User: The starting design is a 76-residue minibinder against L-2-amino-thiazoline-4-carboxylic acid hydrolase from Pseudomonadota. How does it sit?

Binder: MKVTDKGKFVVVSLLHNEFSEVNVAYNKDEEEIVAAYVSPVSPFADFDYDGDEIREIIAQHLDVAKEVLRELGYKV

Target: MAQGMPVSGKRQNGESDMNNDDLQYALHDANKERALIYLDIFREISHRRGEQEATDILRTALEKRGRAFGKSLKSFAPRNFRGLCNAFAYVPDGGVMFHPQEVRCDDEALELKMRKCPLKEAWQSAEVTERELSLLLYCASAMDVGTMDEAGFELKIQTWQPGEDGCCSLKITERVK

A model of the two together, with the target as the first chain:
């Protein structure tokens, strides 16, 4: 799951400012807490209205949030995949939360394999089943869908499935007109 | 004007108008600008620029962003 958009904001200098390692930890922890909030909401909606409704609601909400992030990535459409990779996968956190692997980054495509995911880690620590883990990652992937759609790209995403190493794979290409 | 240090990257943000700012991201290890983009100044600000408008907005601020990076000691 390559969201690339951490929860915490920027910190400016001051005597009480956290060092880079502390900021990195705080950012990672904030993303894990966000994941647990998604889990609690998903389960409450599932209990009340069923699992499909919970899936639809969570994906719709995350797609909307993704579109907000995608507005900042429009400068890279239609074909600036190197710039997109830097802004989406690296600038937010240096790549330390998702450990993105650039499978391909050239004039025709950006392909990323996320080797880690703080959301996945949080859900695994909460001991969700592999089925629920896969479903939650499917829900969270809607943020990337919204992000790339607003930014002006085509996205094919393969979310994590039981037995796979790492996390989700993204294939991003020029939008077909 | 805002400068945000993200360890491997430094981001210079320059106000464009009351809704939007230009962000120029510099990679300290590669010693180069690696991305430029326009974002809302806050979660409550909005705009509806297309890609050509965004590139023009970036172009208006890029020289200043480079000067800021040089004043901070970066090779640009």
């Amino acid at each position: 799951m390559a969201q690339g958009m951490p929860v915490s904001g920027k910190r400016q200098n001051g005597e009480s400012d956290m060092n880079n390692d502390d900021l990195q930890y705080a950012l990672h922890d904030a993303n894990k807490e966000r994941a647990l909030i998604y889990l609690d909401i998903f389960r409450e909606i599932s209990h009340r209205r069923g699992e499909q409704e919970a899936t639809d609601i969570l994906r719709t909400a995350l797609e909307k949030r993704g579109r907000a992030f995608g507005k900042s990535l429009k400068s890279f459409a239609p074909r600036n995949f190197r710039g997109l990779c830097n802004a989406f996968a690296y600038v937010p956190d240096g790549g330390v939360m998702f450990h993105p692997q650039e499978v391909r980054c050239d004039d025709e495509a950006l392909e990323l394999k996320m080797r880690k995911c703080p959301l996945k880690e949080a859900w695994q620590s909460a001991e969700v089943t592999e089925r629920e883990l896969s479903l939650l990652l499917y829900c969270a992937s809607a943020m990337d869908v919204g992000t790339m759609d607003e930014a002006g790209f085509e996205l094919k995403i393969q979310t994590w499935q039981p037995g796979e190493d790492g996390c989700c794979s993204l294939k991003i290409t020029e939008r077909v007109k | 004007m805002k400068v945000t240090d993200k360890g491997k990257f430094v981001v210079v943000s320059l106000l464009h108008n009351e809704f939007s700012e230009v962000n120029v991201a510099y990679n300290k290890d590669e010693e180069e600008i690696v991305a430029a983009y326009v974002s809302p100044v806050s979660p409550f600000a909005d705009f509806d620029y297309d890609g050509d408008e965004i590139r023009e907005i970036i172009a208006q601020h890029l020289d200043v962003a480079k000067e800021v990076l040089r004043e901070l000691g970066y090779k640009v």

Advisor: Its fourth strand lies against two target helices, with backbone hydrogen bonds from Val34 to the target's Asn86 and from Ala36 to its Ser75. The binder's Phe9 rests on the target's Tyr90, Val91 and Gly94, while a loop and the first helix reach the target's Lys71 to Ala77 stretch. All structures and outcomes here are computed, not measured.

User: Would F9Y with D50T be expected to raise or lower binding?

Advisor: Raise it, most likely, so both mutations carry forward. Tyr9, on the second strand, keeps the target's Tyr90 and Gly94, while the binder's Tyr37 takes over Val91 and some other fourth-strand contacts lapse. Loop position 50 has no steady contact either way. Neither mutation can be credited alone.

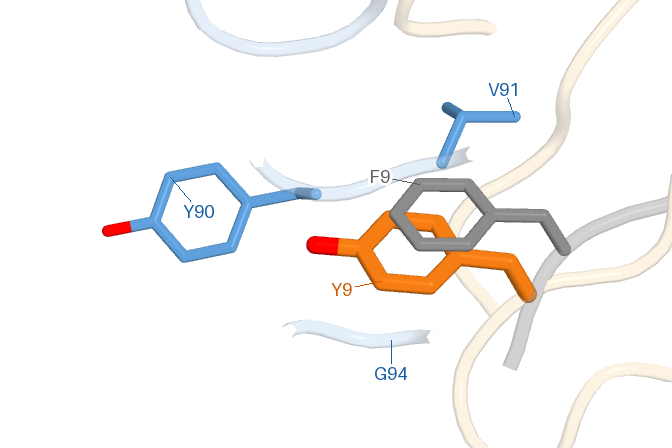
F9Y by the target's Tyr90, Val91 and Gly94, with the old side chain gray, the new orange and target residues blue. These views use one predicted model apiece and draw its polar contacts as dashes; only those that persist from model to model count as bonds in the text.

User: Is K2Y with S13W harmful or helpful?

Advisor: Harmful, the prediction suggests. On the first strand, Tyr2 removes a like charge near the target's Lys10, packs on its Arg11 and Gln12, and hydrogen-bonds to the latter. Trp13 newly meets that lysine. However, the binder's Arg55 loses its bond to the target's Ala77 backbone.

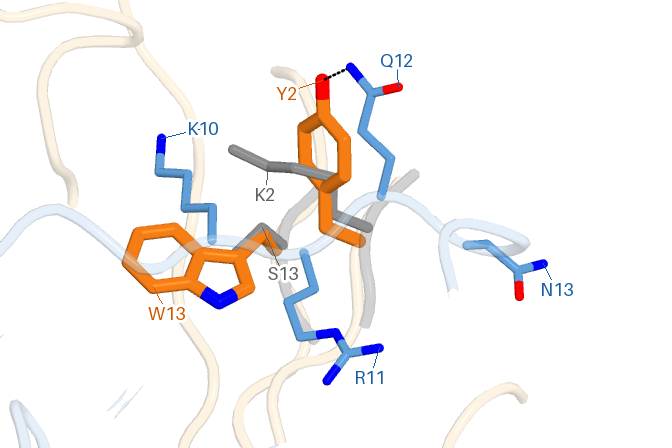
K2Y and S13W with the target's Lys10 to Asn13.

User: Is A35L bad news for binding?

Advisor: Yes, predicted binding suffers badly. Ala35, on the fourth strand, sits against the target's Ala87. Leucine also reaches Phe76, Asn86 and Val91, but the binder's neighboring Val34 and Tyr37 lose packing. The extra bulk probably props the strand away.

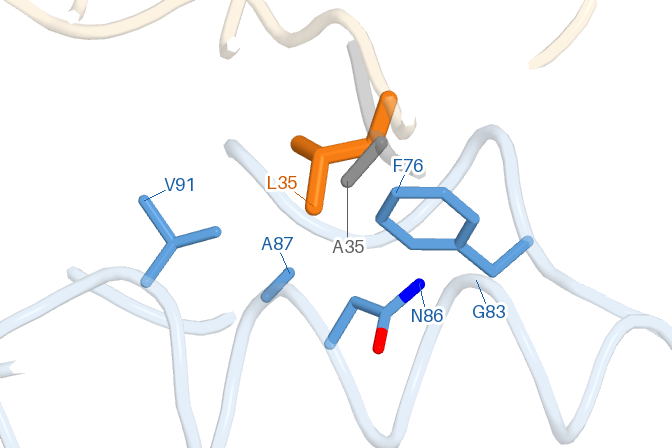
A35L amid the target's Phe76, Asn86, Ala87 and Val91.

User: Would an I58D mutant lose its grip?

Advisor: Yes, its modelled grip loosens drastically, and no reliable pose emerges. Ile58, in the first helix, only grazes the target's Ser75, so aspartate may instead be disturbing the binder's own hydrophobic packing.

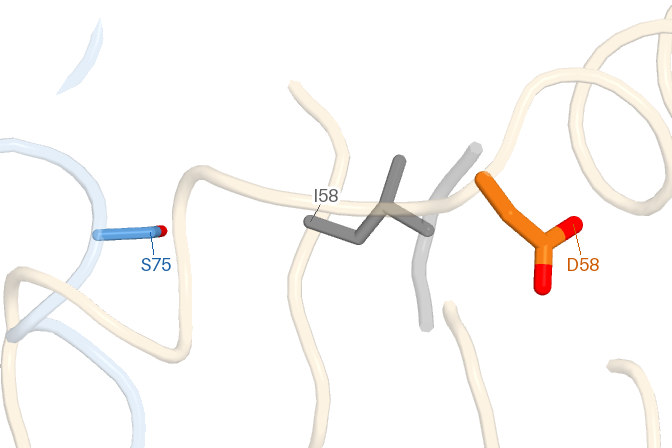
I58D laid onto the earlier design's pose, beside the target's Ser75.

User: Should D5H with Y49H raise or lower predicted binding?

Advisor: Lower it, most likely. Position 5, on the first strand, remains marginal, and loop residue His49 keeps the backbone bond to the target's Lys74. Elsewhere, the binder's Lys6 loses its bonds to the target's Val91 and Pro92 backbone, and its Asp46 loses a salt bridge to Lys71. The blame cannot be divided.

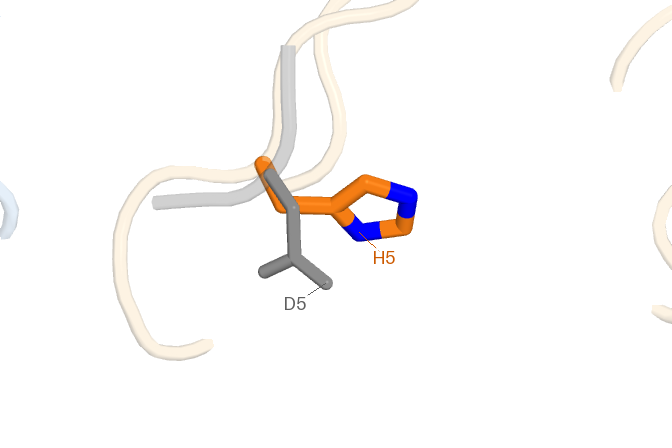
D5H, with no target residue close enough to draw.

User: Does S13W alone harm or help?

Advisor: It harms, according to the prediction. Neither side chain at this second-strand position steadily touches the target, so contacts don't explain it.

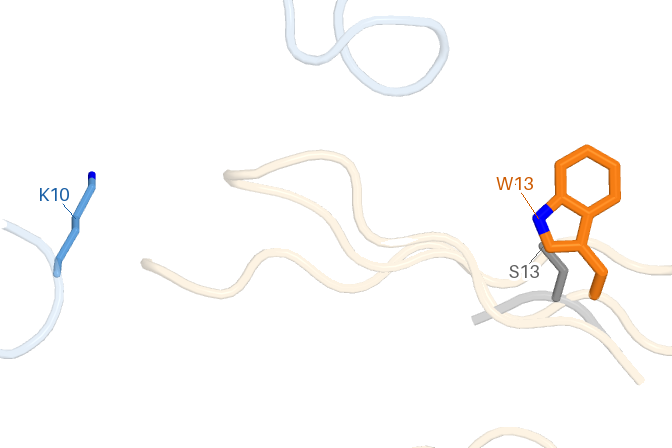
S13W near the target's Lys10.

User: Is G7L bad news?

Advisor: Yes, computed binding falls sharply. Gly7 skims the target's Asn20, whereas leucine packs on Leu23 and Gln24. The binder's Lys6 loses both bonds, and its Tyr37 trades the target's Val91 for Ser72. This loop may need glycine's small size or backbone freedom.

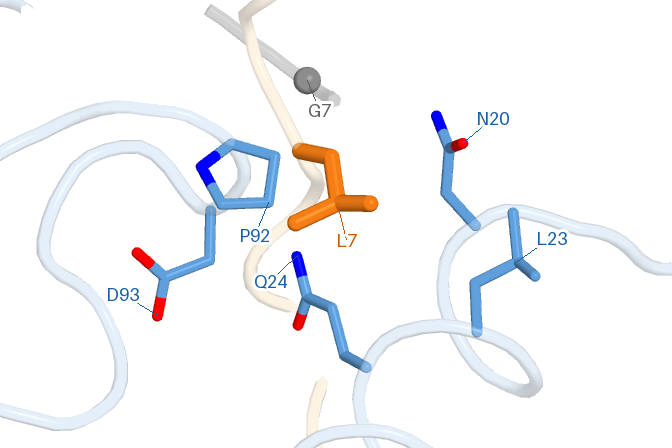
G7L with the target's Asn20, Leu23, Gln24, Pro92 and Asp93.

User: Would I54Q loosen the hold?

Advisor: No, it is predicted to tighten, making this the best design so far. In the first helix, Ile54 packs on the target's Ser75, while glutamine hydrogen-bonds to the Lys71 backbone. An amide plausibly suits this polar spot, even though the binder's Asp48 and Tyr49 lose their bonds to the target's Lys74.

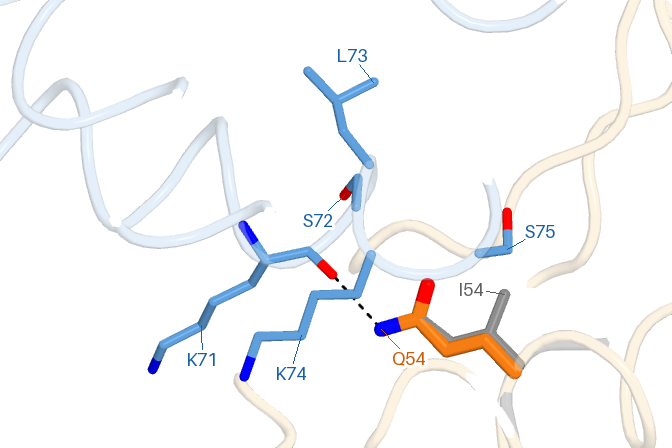
I54Q alongside the target's Lys71 to Ser75.

User: Against that design, should K6E with Q54M raise or lower binding?

Advisor: Lower it, the prediction says. Glu6 cannot donate lysine's hydrogen bonds and lies near the target's acidic Asp93. Met54 swaps the bond to the target's Lys71 for packing on Lys74 and Ser75. Either change could be responsible.

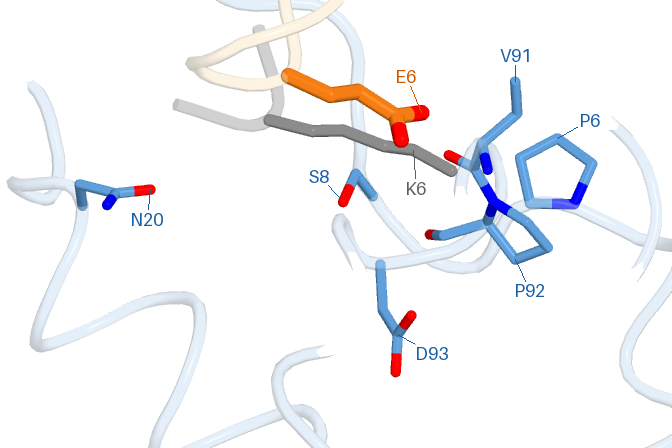
K6E with the target's Asn20, Val91, Pro92 and Asp93.

User: Is K6R harmful or helpful?

Advisor: Neither, in the model. Arginine keeps the positive charge and the bond to the target's Val91 backbone, exchanging Pro92 for Ser8.

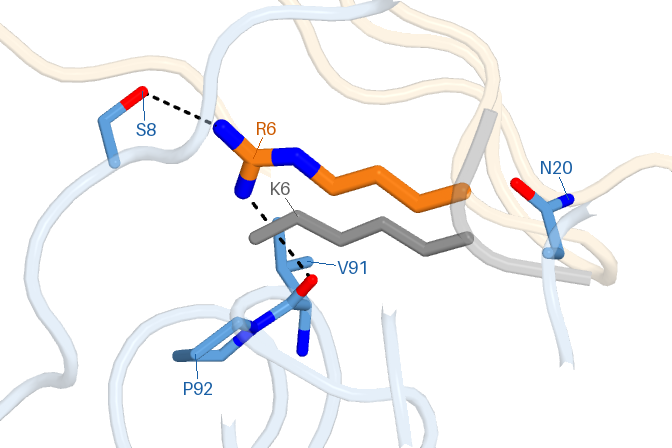
K6R with the target's Ser8, Asn20, Val91 and Pro92.

User: With Gln54 in place, is A35L bad news?

Advisor: Yes, predicted binding again drops steeply. Where alanine lightly brushes the target, leucine presses on Asn86, Ala87 and Val91, and the binder's Val34 and Tyr37 each lose packing. Crowding remains the likely cause.

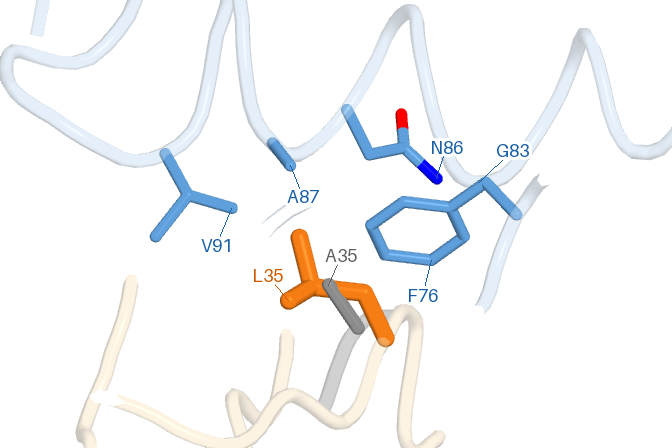
A35L facing the target's Asn86, Ala87 and Val91.

User: Would a K6S mutant lose grip?

Advisor: No, its computed grip stays about the same. Serine gives up both bonds to the target's Val91 and Pro92, so these seem dispensable, and their loss alone probably doesn't explain the earlier declines.

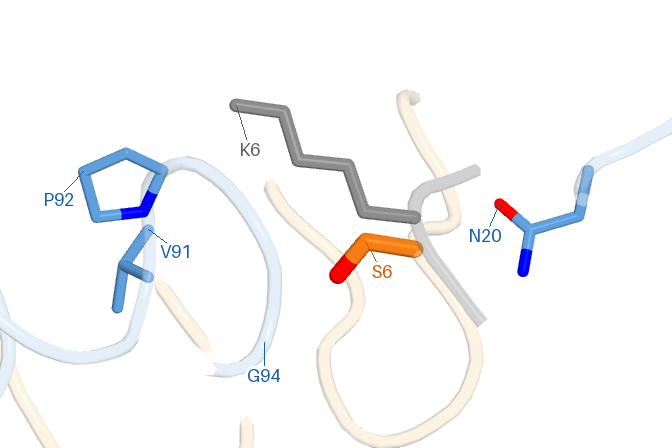
K6S near the target's Asn20, Val91, Pro92 and Gly94.

User: Would Y37W with Y49L be expected to raise or lower binding?

Advisor: Neither; it likely changes little. Tryptophan covers the target's Phe76 and Ala87 as tyrosine does, and position 49 stays at the fringe of Lys74. The binder's Val34 backbone bond and Asp46 salt bridge disappear without evident cost.

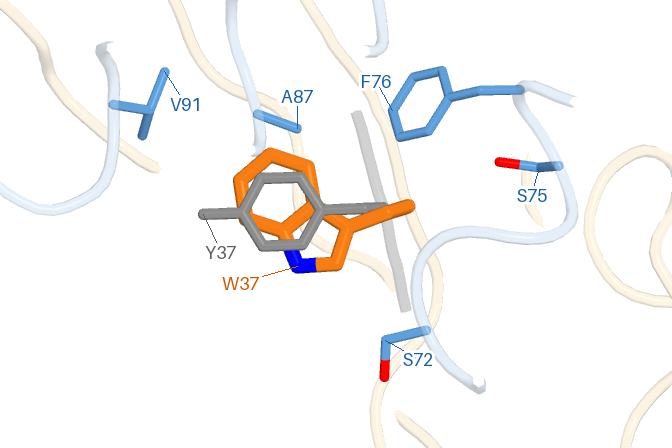
Y37W by the target's Ser72, Phe76, Ala87 and Val91.

User: Does D46N harm or help?

Advisor: Neither, going by the prediction. This loop residue's salt bridge to the target's Lys71 becomes a hydrogen bond, so its charge appears optional.

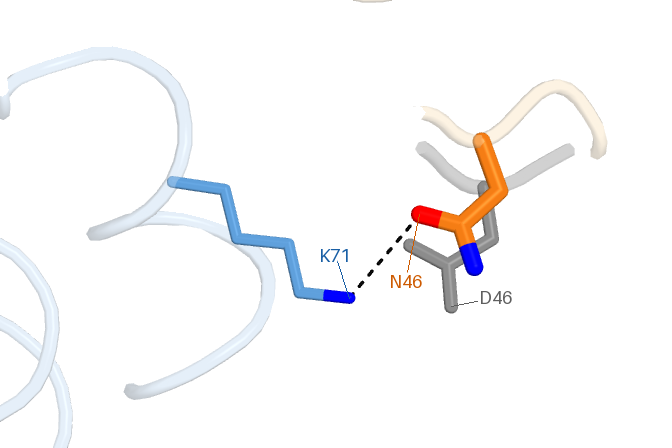
D46N beside the target's Lys71.

User: Is A36P with F47V bad news?

Advisor: Yes, modelled binding suffers. Position 36 still just brushes the target's Ser75 and Phe76, but proline may distort the strand: the binder's Val34 loses its backbone bond and Tyr37 leaves the target's Ala87. In the loop, valine largely gives up phenylalanine's packing on the target's Lys71. The two effects can't be separated.

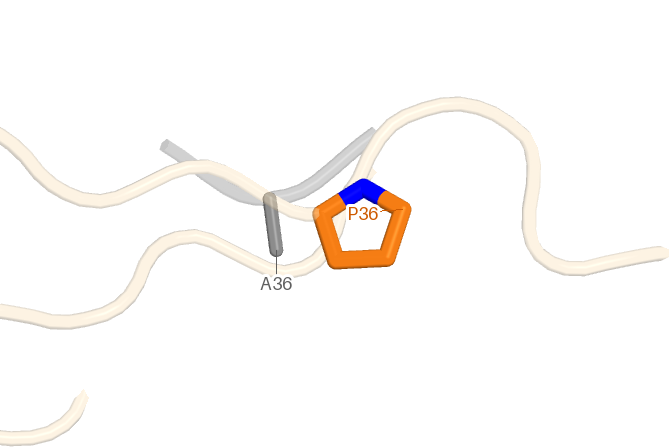
A36P, with no target residue near enough to show.

User: Would D46E weaken the grip?

Advisor: No, it is expected to hold about as well. Glutamate makes no steady contact, losing the bridge to the target's Lys71, while the binder's Asp48 pairs with Lys74, perhaps compensating.

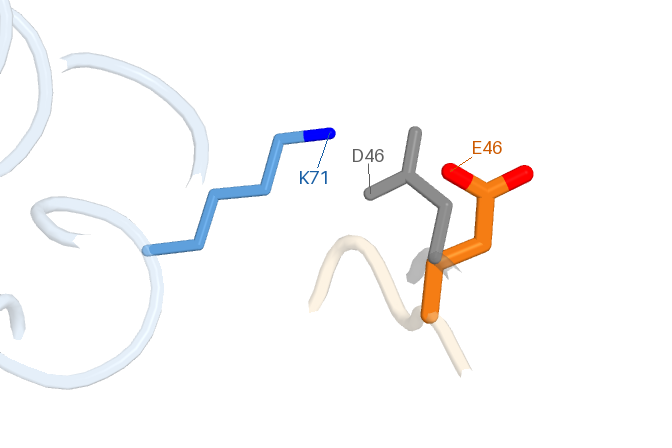
D46E with the target's Lys71.

User: Should A35E with D46E raise or lower predicted binding?

Advisor: Lower it, and by a lot. Glu35 packs on the target's Phe76, the binder's Tyr37 loses Ala87, and Glu46 again forgoes the salt bridge. Since D46E alone is neutral, A35E is implicated, probably for pushing bulk and charge into a tight, largely nonpolar space.

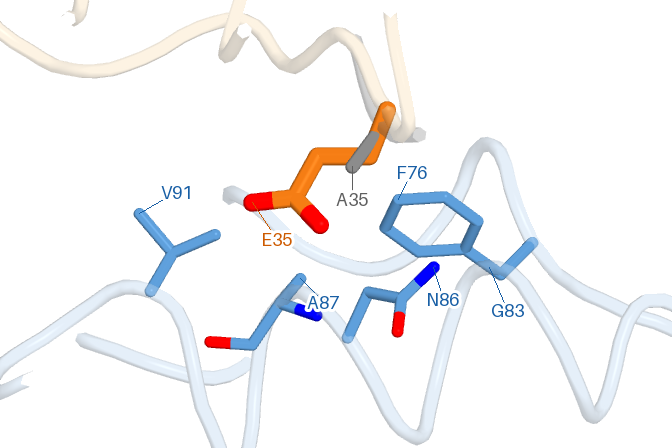
A35E amid the target's Phe76, Asn86, Ala87 and Val91.

User: Which design is best overall?

Advisor: The one carrying F9Y, D50T and I54Q. It is predicted to bind far better than the start, with a confidently modelled interface.

Final sequence: MKVTDKGKYVVVSLLHNEFSEVNVAYNKDEEEIVAAYVSPVSPFADFDYTGDEQREIIAQHLDVAKEVLRELGYKV

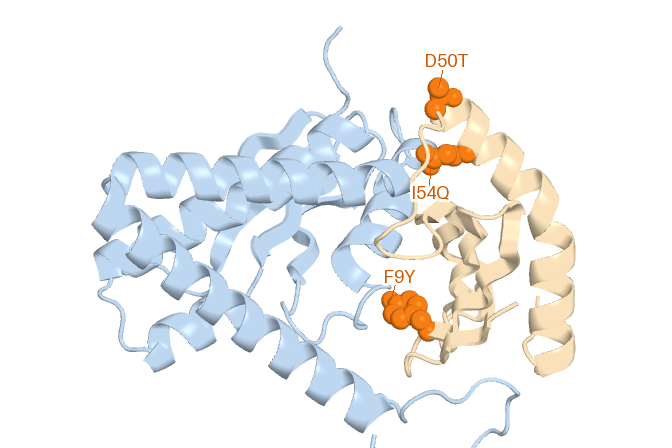
The final complex, target pale blue and binder pale orange, with changed side chains as orange spheres.

User: What does this target want from a binder?

Advisor: The predictions favor a close-fitting fourth strand, with Val34 against the target's Asn86, a small alanine at 35, an aromatic at 37 over Phe76 and Ala87, and Val38 backbone-bonded to Ser72. On one side, the binder's Tyr9 and Ala25 cover the target's Val91 patch. On the other, its Gln54 and Arg55 donate hydrogen bonds to the target's backbone at Lys71, Ser75 and Ala77, and its Phe47 lies on Lys71. Binder positions 6 and 46 tolerate several polar side chains.

The predictions argue against bulk at binder positions 7 and 35, tryptophan at 13, aspartate in place of Ile58 and, less certainly, proline at 36. Added contacts seem to bring little when a larger side chain displaces its neighbors.